# Editing a nanobody against an ArsR family regulator

A phenylalanine on a strand is the lone aromatic residue in an otherwise largely polar site on the target, an ArsR family transcriptional regulator from the TACK group. The site spans strands and a helix, and is rich in glutamate and lysine. Every structure and outcome described here is computed, and none rests on a binding measurement.

Target sequence: MSNSFLENPENEIEVLMGDIVRVLGLLLGRLWLSELCSEVSAFRTSLGRPQDFSEKDLKNAIKRLEDLKIVSVEEGLRATFGAPEQDFLVGLNVAVPIIEFLSKDEDVKRYRLLLKGS

Starting nanobody sequence: QVQLQESGGGLVQAGGSLRLSCAASGRTFSTYGMGWFRQAPGKEREFVAAVSNDGDDTYYADSVKGRFTISRDNAKNTVFLQMNSLKPEDTAVYYCAGSFFASVRRRPKAYDYWGKGTQVTVSS

A model of the two together, with the target as the first chain:
């Protein structure tokens, strides 16, 4: 299992993969692609590491996670106040190594504390 | 990038069969979800069938269920549409489409790659 990107990312895409896994784990395991973009940005900003990324980079990171079987991606219609919008639902696949990592992760712990203070 | 090329279209009598093929270029064909769409003159492009990257899940428009079968051969980078019991209303340009993600269904906007299309004409 190639999960080294969680602790030892080698490039910006691997950092983004790790952020995606952390955000999904924090937010009940499933988010629409449009929501995930905003939540990863908020995650980075809240931890004092604001770094822009493109939607293309986000999709590439999600694709690598999908290839590793760490996430699943399905098309769907996201409810809005108006008409439902086409989007992709990204879900974290539950696996023991990921759950154990997230339970001990310092960035996850710090972000949870920040969410309580807001 | 992925390039898609359809083949196997043509003229066929009602009740007949055709097999469409879609050849894909590129390294990562086996990671993409694939689908077939069709468009008759003056109509919107409509969903026909979809298959997941590994072939395990398939989806069909109600109008073709039981008559059409989508399949894929990842070793040959090819998607197929077997069309049986053809009707004149199946006459259309048929398009192969691919999605960056592994599982897709009915929506054209979920597909990132499109072929140029192949004409299928079902007579009388």
């Amino acid at each position: 299992m190639s999960n080294s990107f969680l602790e030892n990312p080698e490039n910006e895409i691997e950092v983004l993969m790790g952020d995606i896994v952390r955000v999904l784990g924090l937010l009940l395991g499933r988010l629409w692609l449009s929501e995930l973009c905003s939540e990863v940005s908020a995650f980075r900003t809240s931890l004092g590491r604001p770094q822009d990324f493109s939607e293309k980079d986000l999709k590439n990171a999600i694709k690598r996670l999908e290839d590793l079987k760490i996430v699943s991606v399905e098309e769907g219609l996201r409810a809005t106040f108006g008409a439902p919008e086409q989007d992709f639902l990204v879900g974290l696949n539950v696996a023991v190594p990921i759950i154990e990592f997230l339970s001990k992760d310092e960035d996850v712990k710090r972000y949870r504390l920040l969410l309580k203070g807001s | 990038q992925v390039q898609l090329q359809e083949s196997g279209g043509g003229l066929v009598q009602a009740g007949g069969s055709l097999r469409l093929s879609c050849a894909a270029s590129g390294r990562t064909f086996s990671t993409y979800g694939m689908g077939w769409f069709r468009q008759a003159p003056g109509k919107e492009r409509e969903f026909v069938a979809a298959v997941s990257n590994d072939g395990d899940d398939t989806y069909y428009a109600d109008s073709v269920k039981g008559r059409f079968t989508i399949s894929r051969d990842n070793a040959k980078n090819t998607v197929f549409l077997q069309m049986n019991s053809l009707k004149p209303e199946d006459t259309a340009v048929y398009y192969c489409a691919g999605s960056f993600f592994a599982s897709v269904r009915r929506r054209p906007k979920a597909y990132d790659y499109w072929g140029k299309g192949t004409q299928v004409t079902v007579s009388s």

The starting binder engages mainly through CDR3, which reaches from target K59 and K63 on the helix to target E75 and the phenylalanine, F88, on the strands. Each step applies script-chosen edits to the running best. Edited positions always belong to the binder and lie in CDR3 unless stated otherwise.

## Step 1: R107K

Lysine replaces R107, which lies against target E75, L77 and Q86 and hydrogen-bonds to Q86. The variant comes out far behind in the prediction. It has no reliable pose, perhaps because lysine cannot reproduce the flat face and multiple hydrogen-bond donors of arginine's guanidinium group.

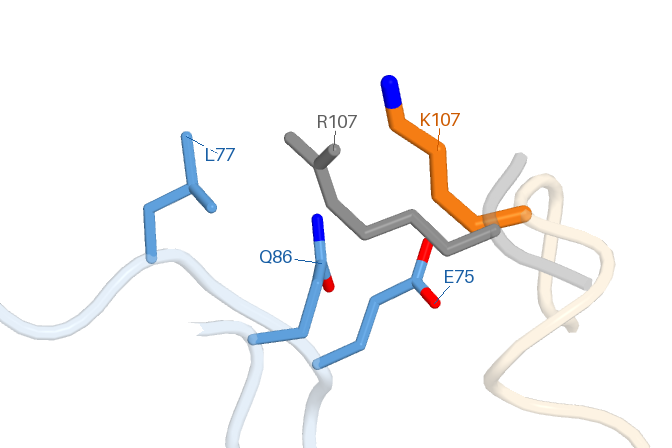
R107K beside target E75, L77 and Q86, with the old side chain gray, the new one orange and the target's residues blue. In every panel, a dashed line is a polar contact in that particular model; some don't hold up in repeat predictions, and the text doesn't count them.

## Step 2: A102R and R107M

A102, which touches target E66 and hydrogen-bonds to it through the backbone, becomes arginine, while R107 beside target Q86 becomes methionine. Together the edits are expected to hurt badly. No dependable complex emerges; crowding at 102 or lost polar contacts at 107 could be responsible.

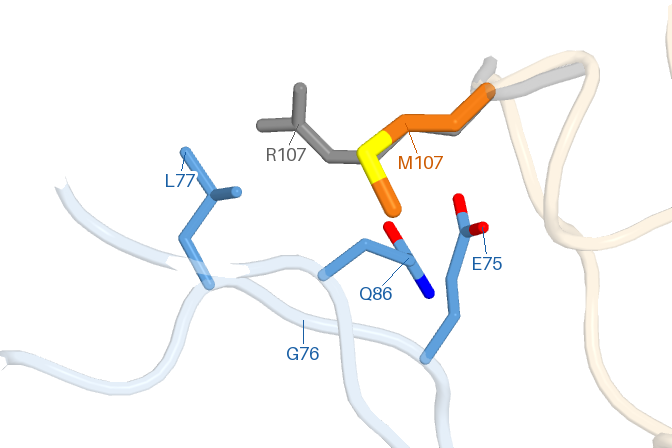
R107M, overlaid on the earlier pose, with target E75, G76, L77 and Q86.

## Step 3: R106S

Serine replaces R106, whose contact is a backbone hydrogen bond to target E75. The prediction puts this design far behind. Its placement is uncertain, and the contacts do not explain why, since serine offers the same backbone. A large side chain may help shape the loop.

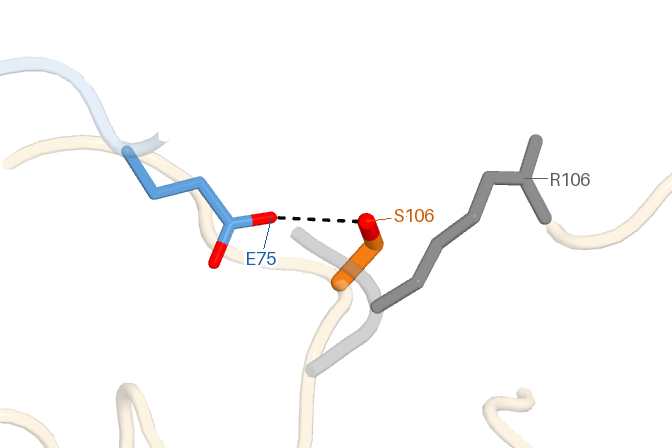
R106S beside target E75.

## Step 4: F100Y

F100 rests against target K59 and K63, with a backbone hydrogen bond to the latter, and the edit adds a hydroxyl to its ring. This is expected to hurt severely. The binder cannot be placed with confidence, possibly because the longer, rigid side chain fits poorly along the helix.

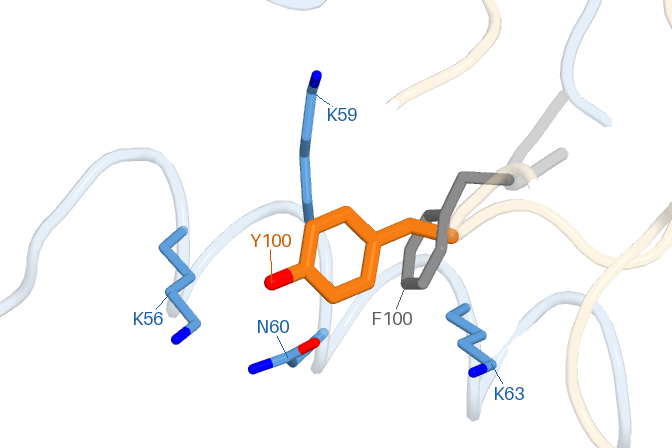
F100Y with target K56, K59, N60 and K63.

## Step 5: F101K

Lysine replaces F101, which nestles between helix and strands among target K59, I62, K63, E66, V73 and F88. The variant falls far behind in the prediction, leaving the start as the running best. No convincing pose remains, probably because a charge is costly in a pocket lined by nonpolar groups and the carbon stems of charged residues.

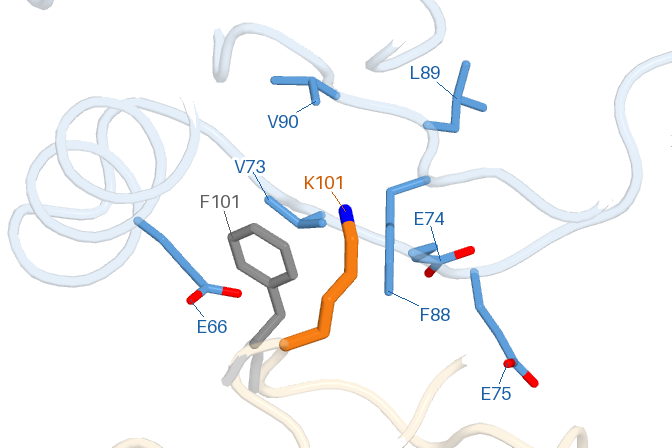
F101K, overlaid on the earlier pose, with target residues including E66, V73 and F88.

## Step 6: F100M and R105K

F100, against target K59 and K63, becomes methionine. R105, which touches target E75 and makes a backbone hydrogen bond to it, becomes lysine. The pair comes out ahead in the prediction and is carried forward.

M100 keeps the ring's contacts, while K105 loses the backbone bond but touches both target E75 and F88. Elsewhere, binder Y32 meets target K63, and binder S103 gains hydrogen bonds to target E74 and the backbone of target V73. The loop may be seating more closely, though neither edit can be credited alone.

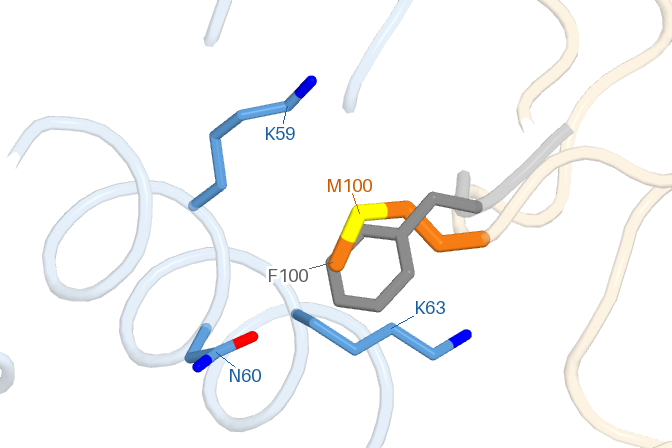
F100M with target K59, N60 and K63.

## Step 7: K105M

Methionine replaces the new K105, which contacts target E75 and F88. The edit is expected to help, and it joins the running best. M105 keeps both partners, although binder S103 loses its bond to target E74. An uncharged, flexible chain plausibly suits the aromatic neighbor better than lysine does.

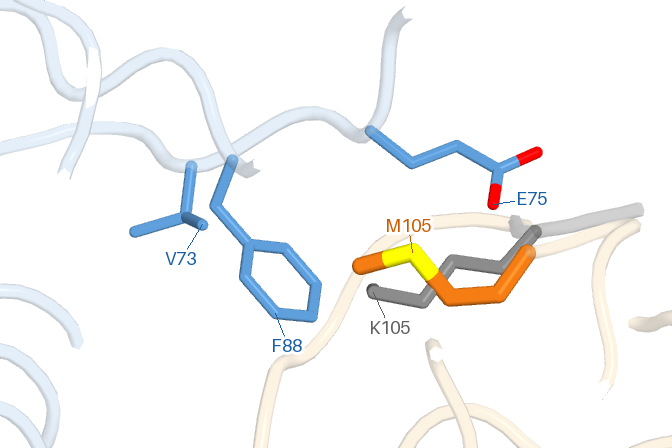
K105M with target V73, E75 and F88.

## Step 8: D112E

In the running best, D112 forms a salt bridge with target K59, and glutamate lengthens it by one carbon. The variant comes out behind in the prediction and is dropped. The bridge survives, but binder M100 no longer rests on target K63, suggesting that the extra reach shifts the fit along the helix.

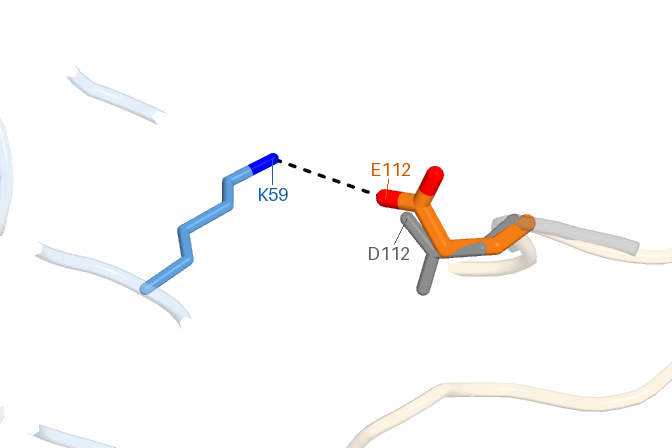
D112E beside target K59.

## Step 9: Y32L

Leucine replaces Y32, a CDR1 residue leaning on target K63. The prediction is about level, so the running best stands. L32 makes no persistent target contact, while binder T31 gains a hydrogen bond to target K63. The gain may offset the loss.

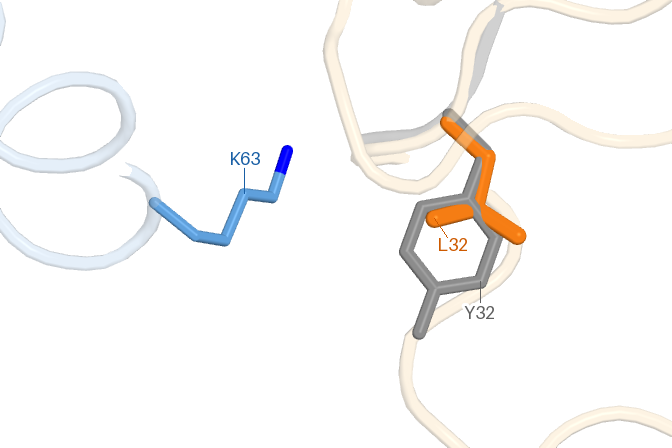
Y32L beside target K63.

## Step 10: Y32Q and F101R

Glutamine replaces Y32 at target K63, and arginine replaces F101 in the pocket around target I62, V73 and F88. This combination is expected to hurt greatly. It yields no trustworthy pose. Charge in the pocket is the likelier cause, given step 5, but the edits are not separated.

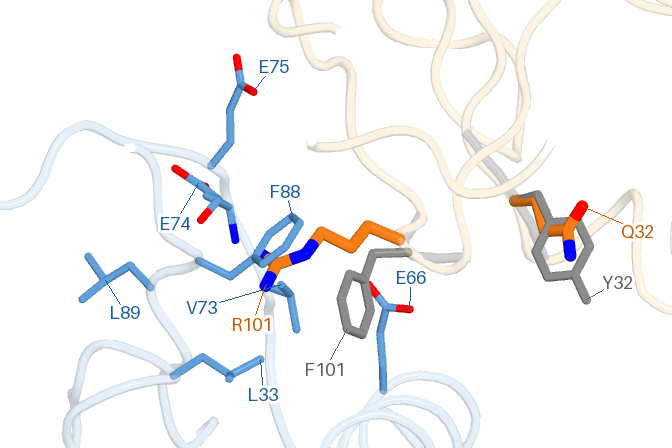
F101R and Y32Q, overlaid on the earlier pose, with target residues including E66, V73 and F88.

## Step 11: Y32N and R106F

Y32, against target K63, becomes asparagine. R106, which by now has a salt bridge to target E75 as well as its backbone bond, becomes phenylalanine. The prediction places the pair ahead, and both edits are kept.

F106 retains the backbone bond and lies against target E75, so the salt bridge appears dispensable. Read with step 3, this suggests that bulk matters more than charge here. N32 only grazes target K63, and binder T31 gains a hydrogen bond to that lysine, as in step 9. Either edit could supply the benefit.

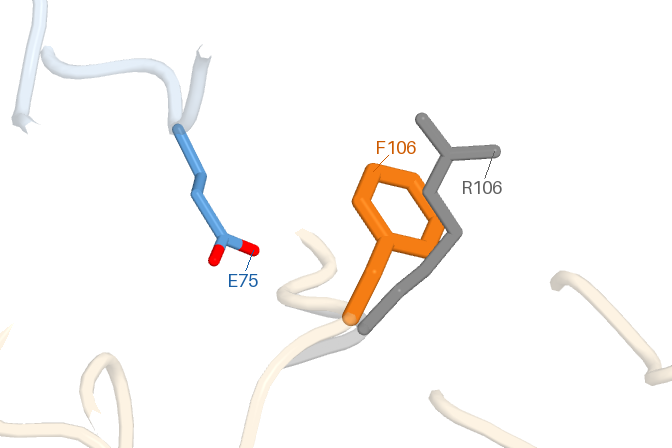
R106F beside target E75.

## Step 12: F101Y

The edit adds a hydroxyl to F101, whose pocket includes target I62, V73 and F88. The design lands far behind in the prediction. Its binding mode is unresolved; the pocket probably offers the hydroxyl too little room or no suitable hydrogen-bond partner.

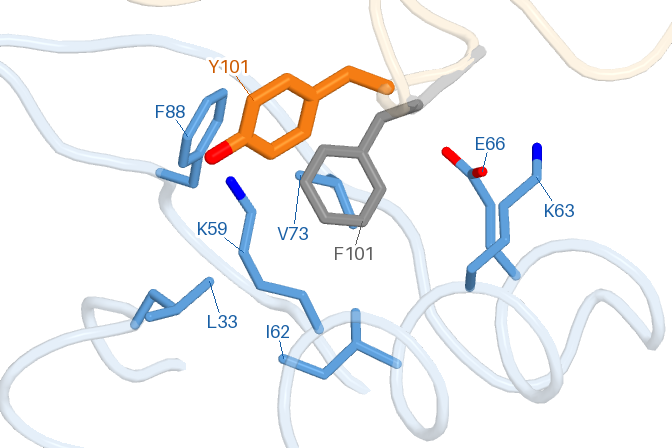
F101Y, overlaid on the earlier pose, with target residues including I62, V73 and F88.

## Step 13: K109M and A110D

K109, which just brushes target Q86, becomes methionine, and A110, tucked against target E75 and F88, becomes aspartate. These edits are expected to hurt considerably. No clear pose is found. Placing a carboxylate beside a glutamate and an aromatic ring is a plausible cause, though losing the lysine may contribute.

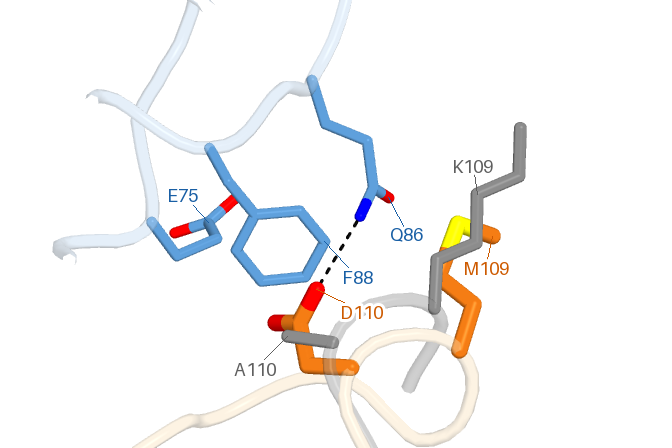
A110D and K109M with target E75, Q86 and F88.

## Step 14: F101Y and A102H

Tyrosine replaces F101 in the pocket, and histidine replaces A102, whose backbone bonds to target E66. In the prediction, the variant trails far behind. It too lacks a settled pose. Because F101Y does this alone, little can be learned about the histidine.

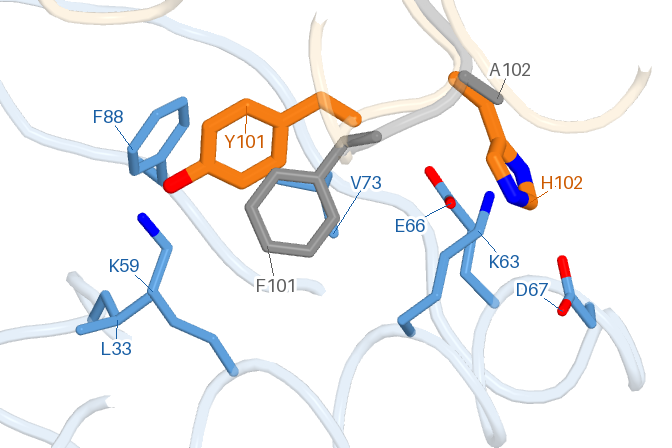
F101Y and A102H, overlaid on the earlier pose, with target residues including E66, D67, V73 and F88.

## Step 15: R107Q and K109D

Glutamine replaces R107, which lies along target E75, L77 and Q86 and now holds E75 by a salt bridge and a backbone bond. Aspartate replaces K109 at the fringe of target Q86. The pair is expected to hurt sharply. The complex is poorly defined, possibly because removing two positive charges and adding a negative one disfavors the acidic strand.

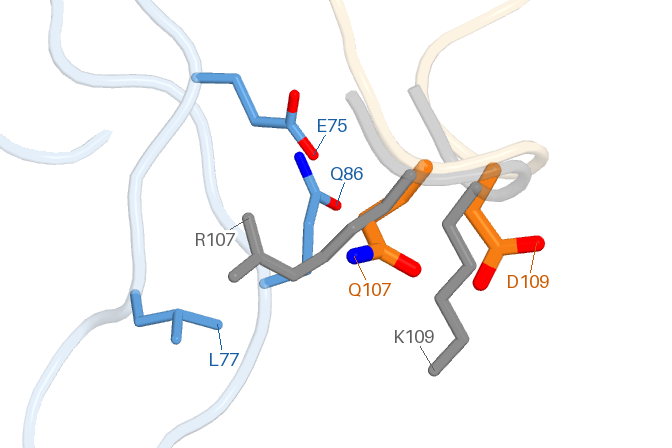
R107Q and K109D with target E75, L77 and Q86.

## Step 16: F101L and F106D

The pocket residue F101 becomes leucine, and F106, against target E75, becomes aspartate. The result comes out far behind in the prediction. New contacts cannot be assigned reliably. Leucine may underfill the pocket, aspartate may repel the glutamate, or both.

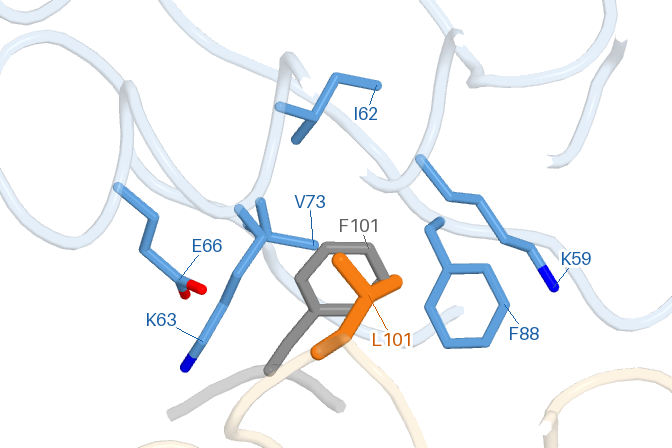
F101L with target K59, I62, K63, E66, V73 and F88.

## Step 17: A102V and D112T

Valine replaces A102, backbone-bonded to target E66, and threonine replaces D112, the partner of target K59. The prediction leaves this design far behind. No firm placement results. Threonine cannot form the salt bridge and branched valine may crowd the loop, but their shares are unknown.

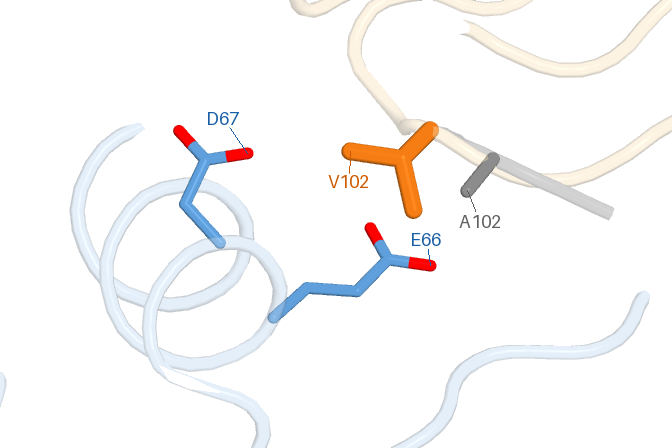
A102V with target E66 and D67.

## Step 18: T31I and S103G

T31 in CDR1, hydrogen-bonded to target K63 through backbone and side chain, becomes isoleucine. S103, which bonds to the backbone of target V73, becomes glycine. The edits are expected to hurt a great deal and are not kept.

I31 retains the backbone bond and touches target K63 but loses the side-chain bond, while G103 has no lasting target contact. The loss of either hydroxyl, or glycine's added flexibility, could account for the decline.

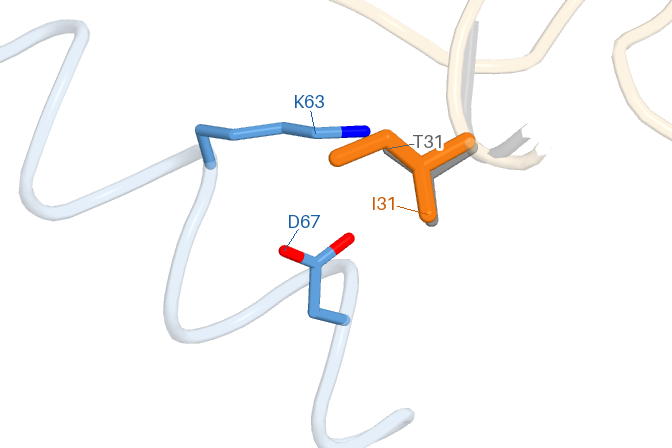
T31I with target K63 and D67.

## The final design and what the target wants

The overall best is the design from step 11, which carries Y32N, F100M, R105M and R106F relative to the start. It comes out far ahead of the starting nanobody in the prediction, with a confidently modelled interface.

Final sequence: QVQLQESGGGLVQAGGSLRLSCAASGRTFSTNGMGWFRQAPGKEREFVAAVSNDGDDTYYADSVKGRFTISRDNAKNTVFLQMNSLKPEDTAVYYCAGSMFASVMFRPKAYDYWGKGTQVTVSS

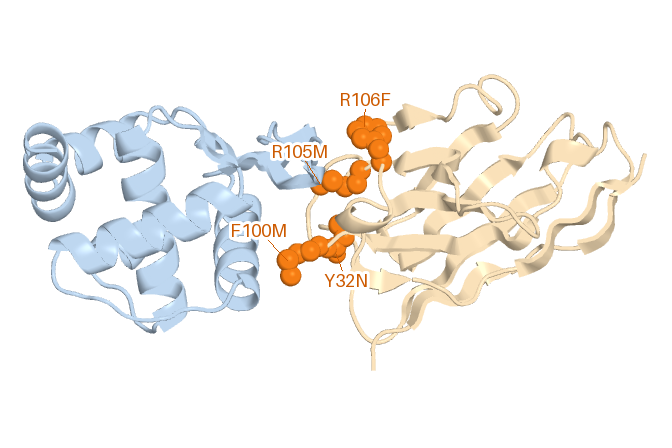
The final complex, with the target pale blue, the binder pale orange and side chains that differ from the start as orange spheres.

The predictions favor a binder anchored by F101 in the pocket between helix and strands, and by R107 across target E75, L77 and Q86. Along the helix, they favor methionine at binder position 100, tested only in a pair, and aspartate over glutamate at 112 opposite target K59. Along the strands, they favor methionine over lysine at 105 near target F88, and a large side chain, not necessarily charged, at 106.

The favored design also keeps small alanines at 102 and 110 and hydrogen-bonding hydroxyls at 31 and 103, although that evidence comes from paired edits. Binder position 32 appears more permissive. The predictions argue against charge or a hydroxyl at 101, tyrosine at 100, serine at 106, lysine at 107 and, less certainly, new acidic residues near target E75.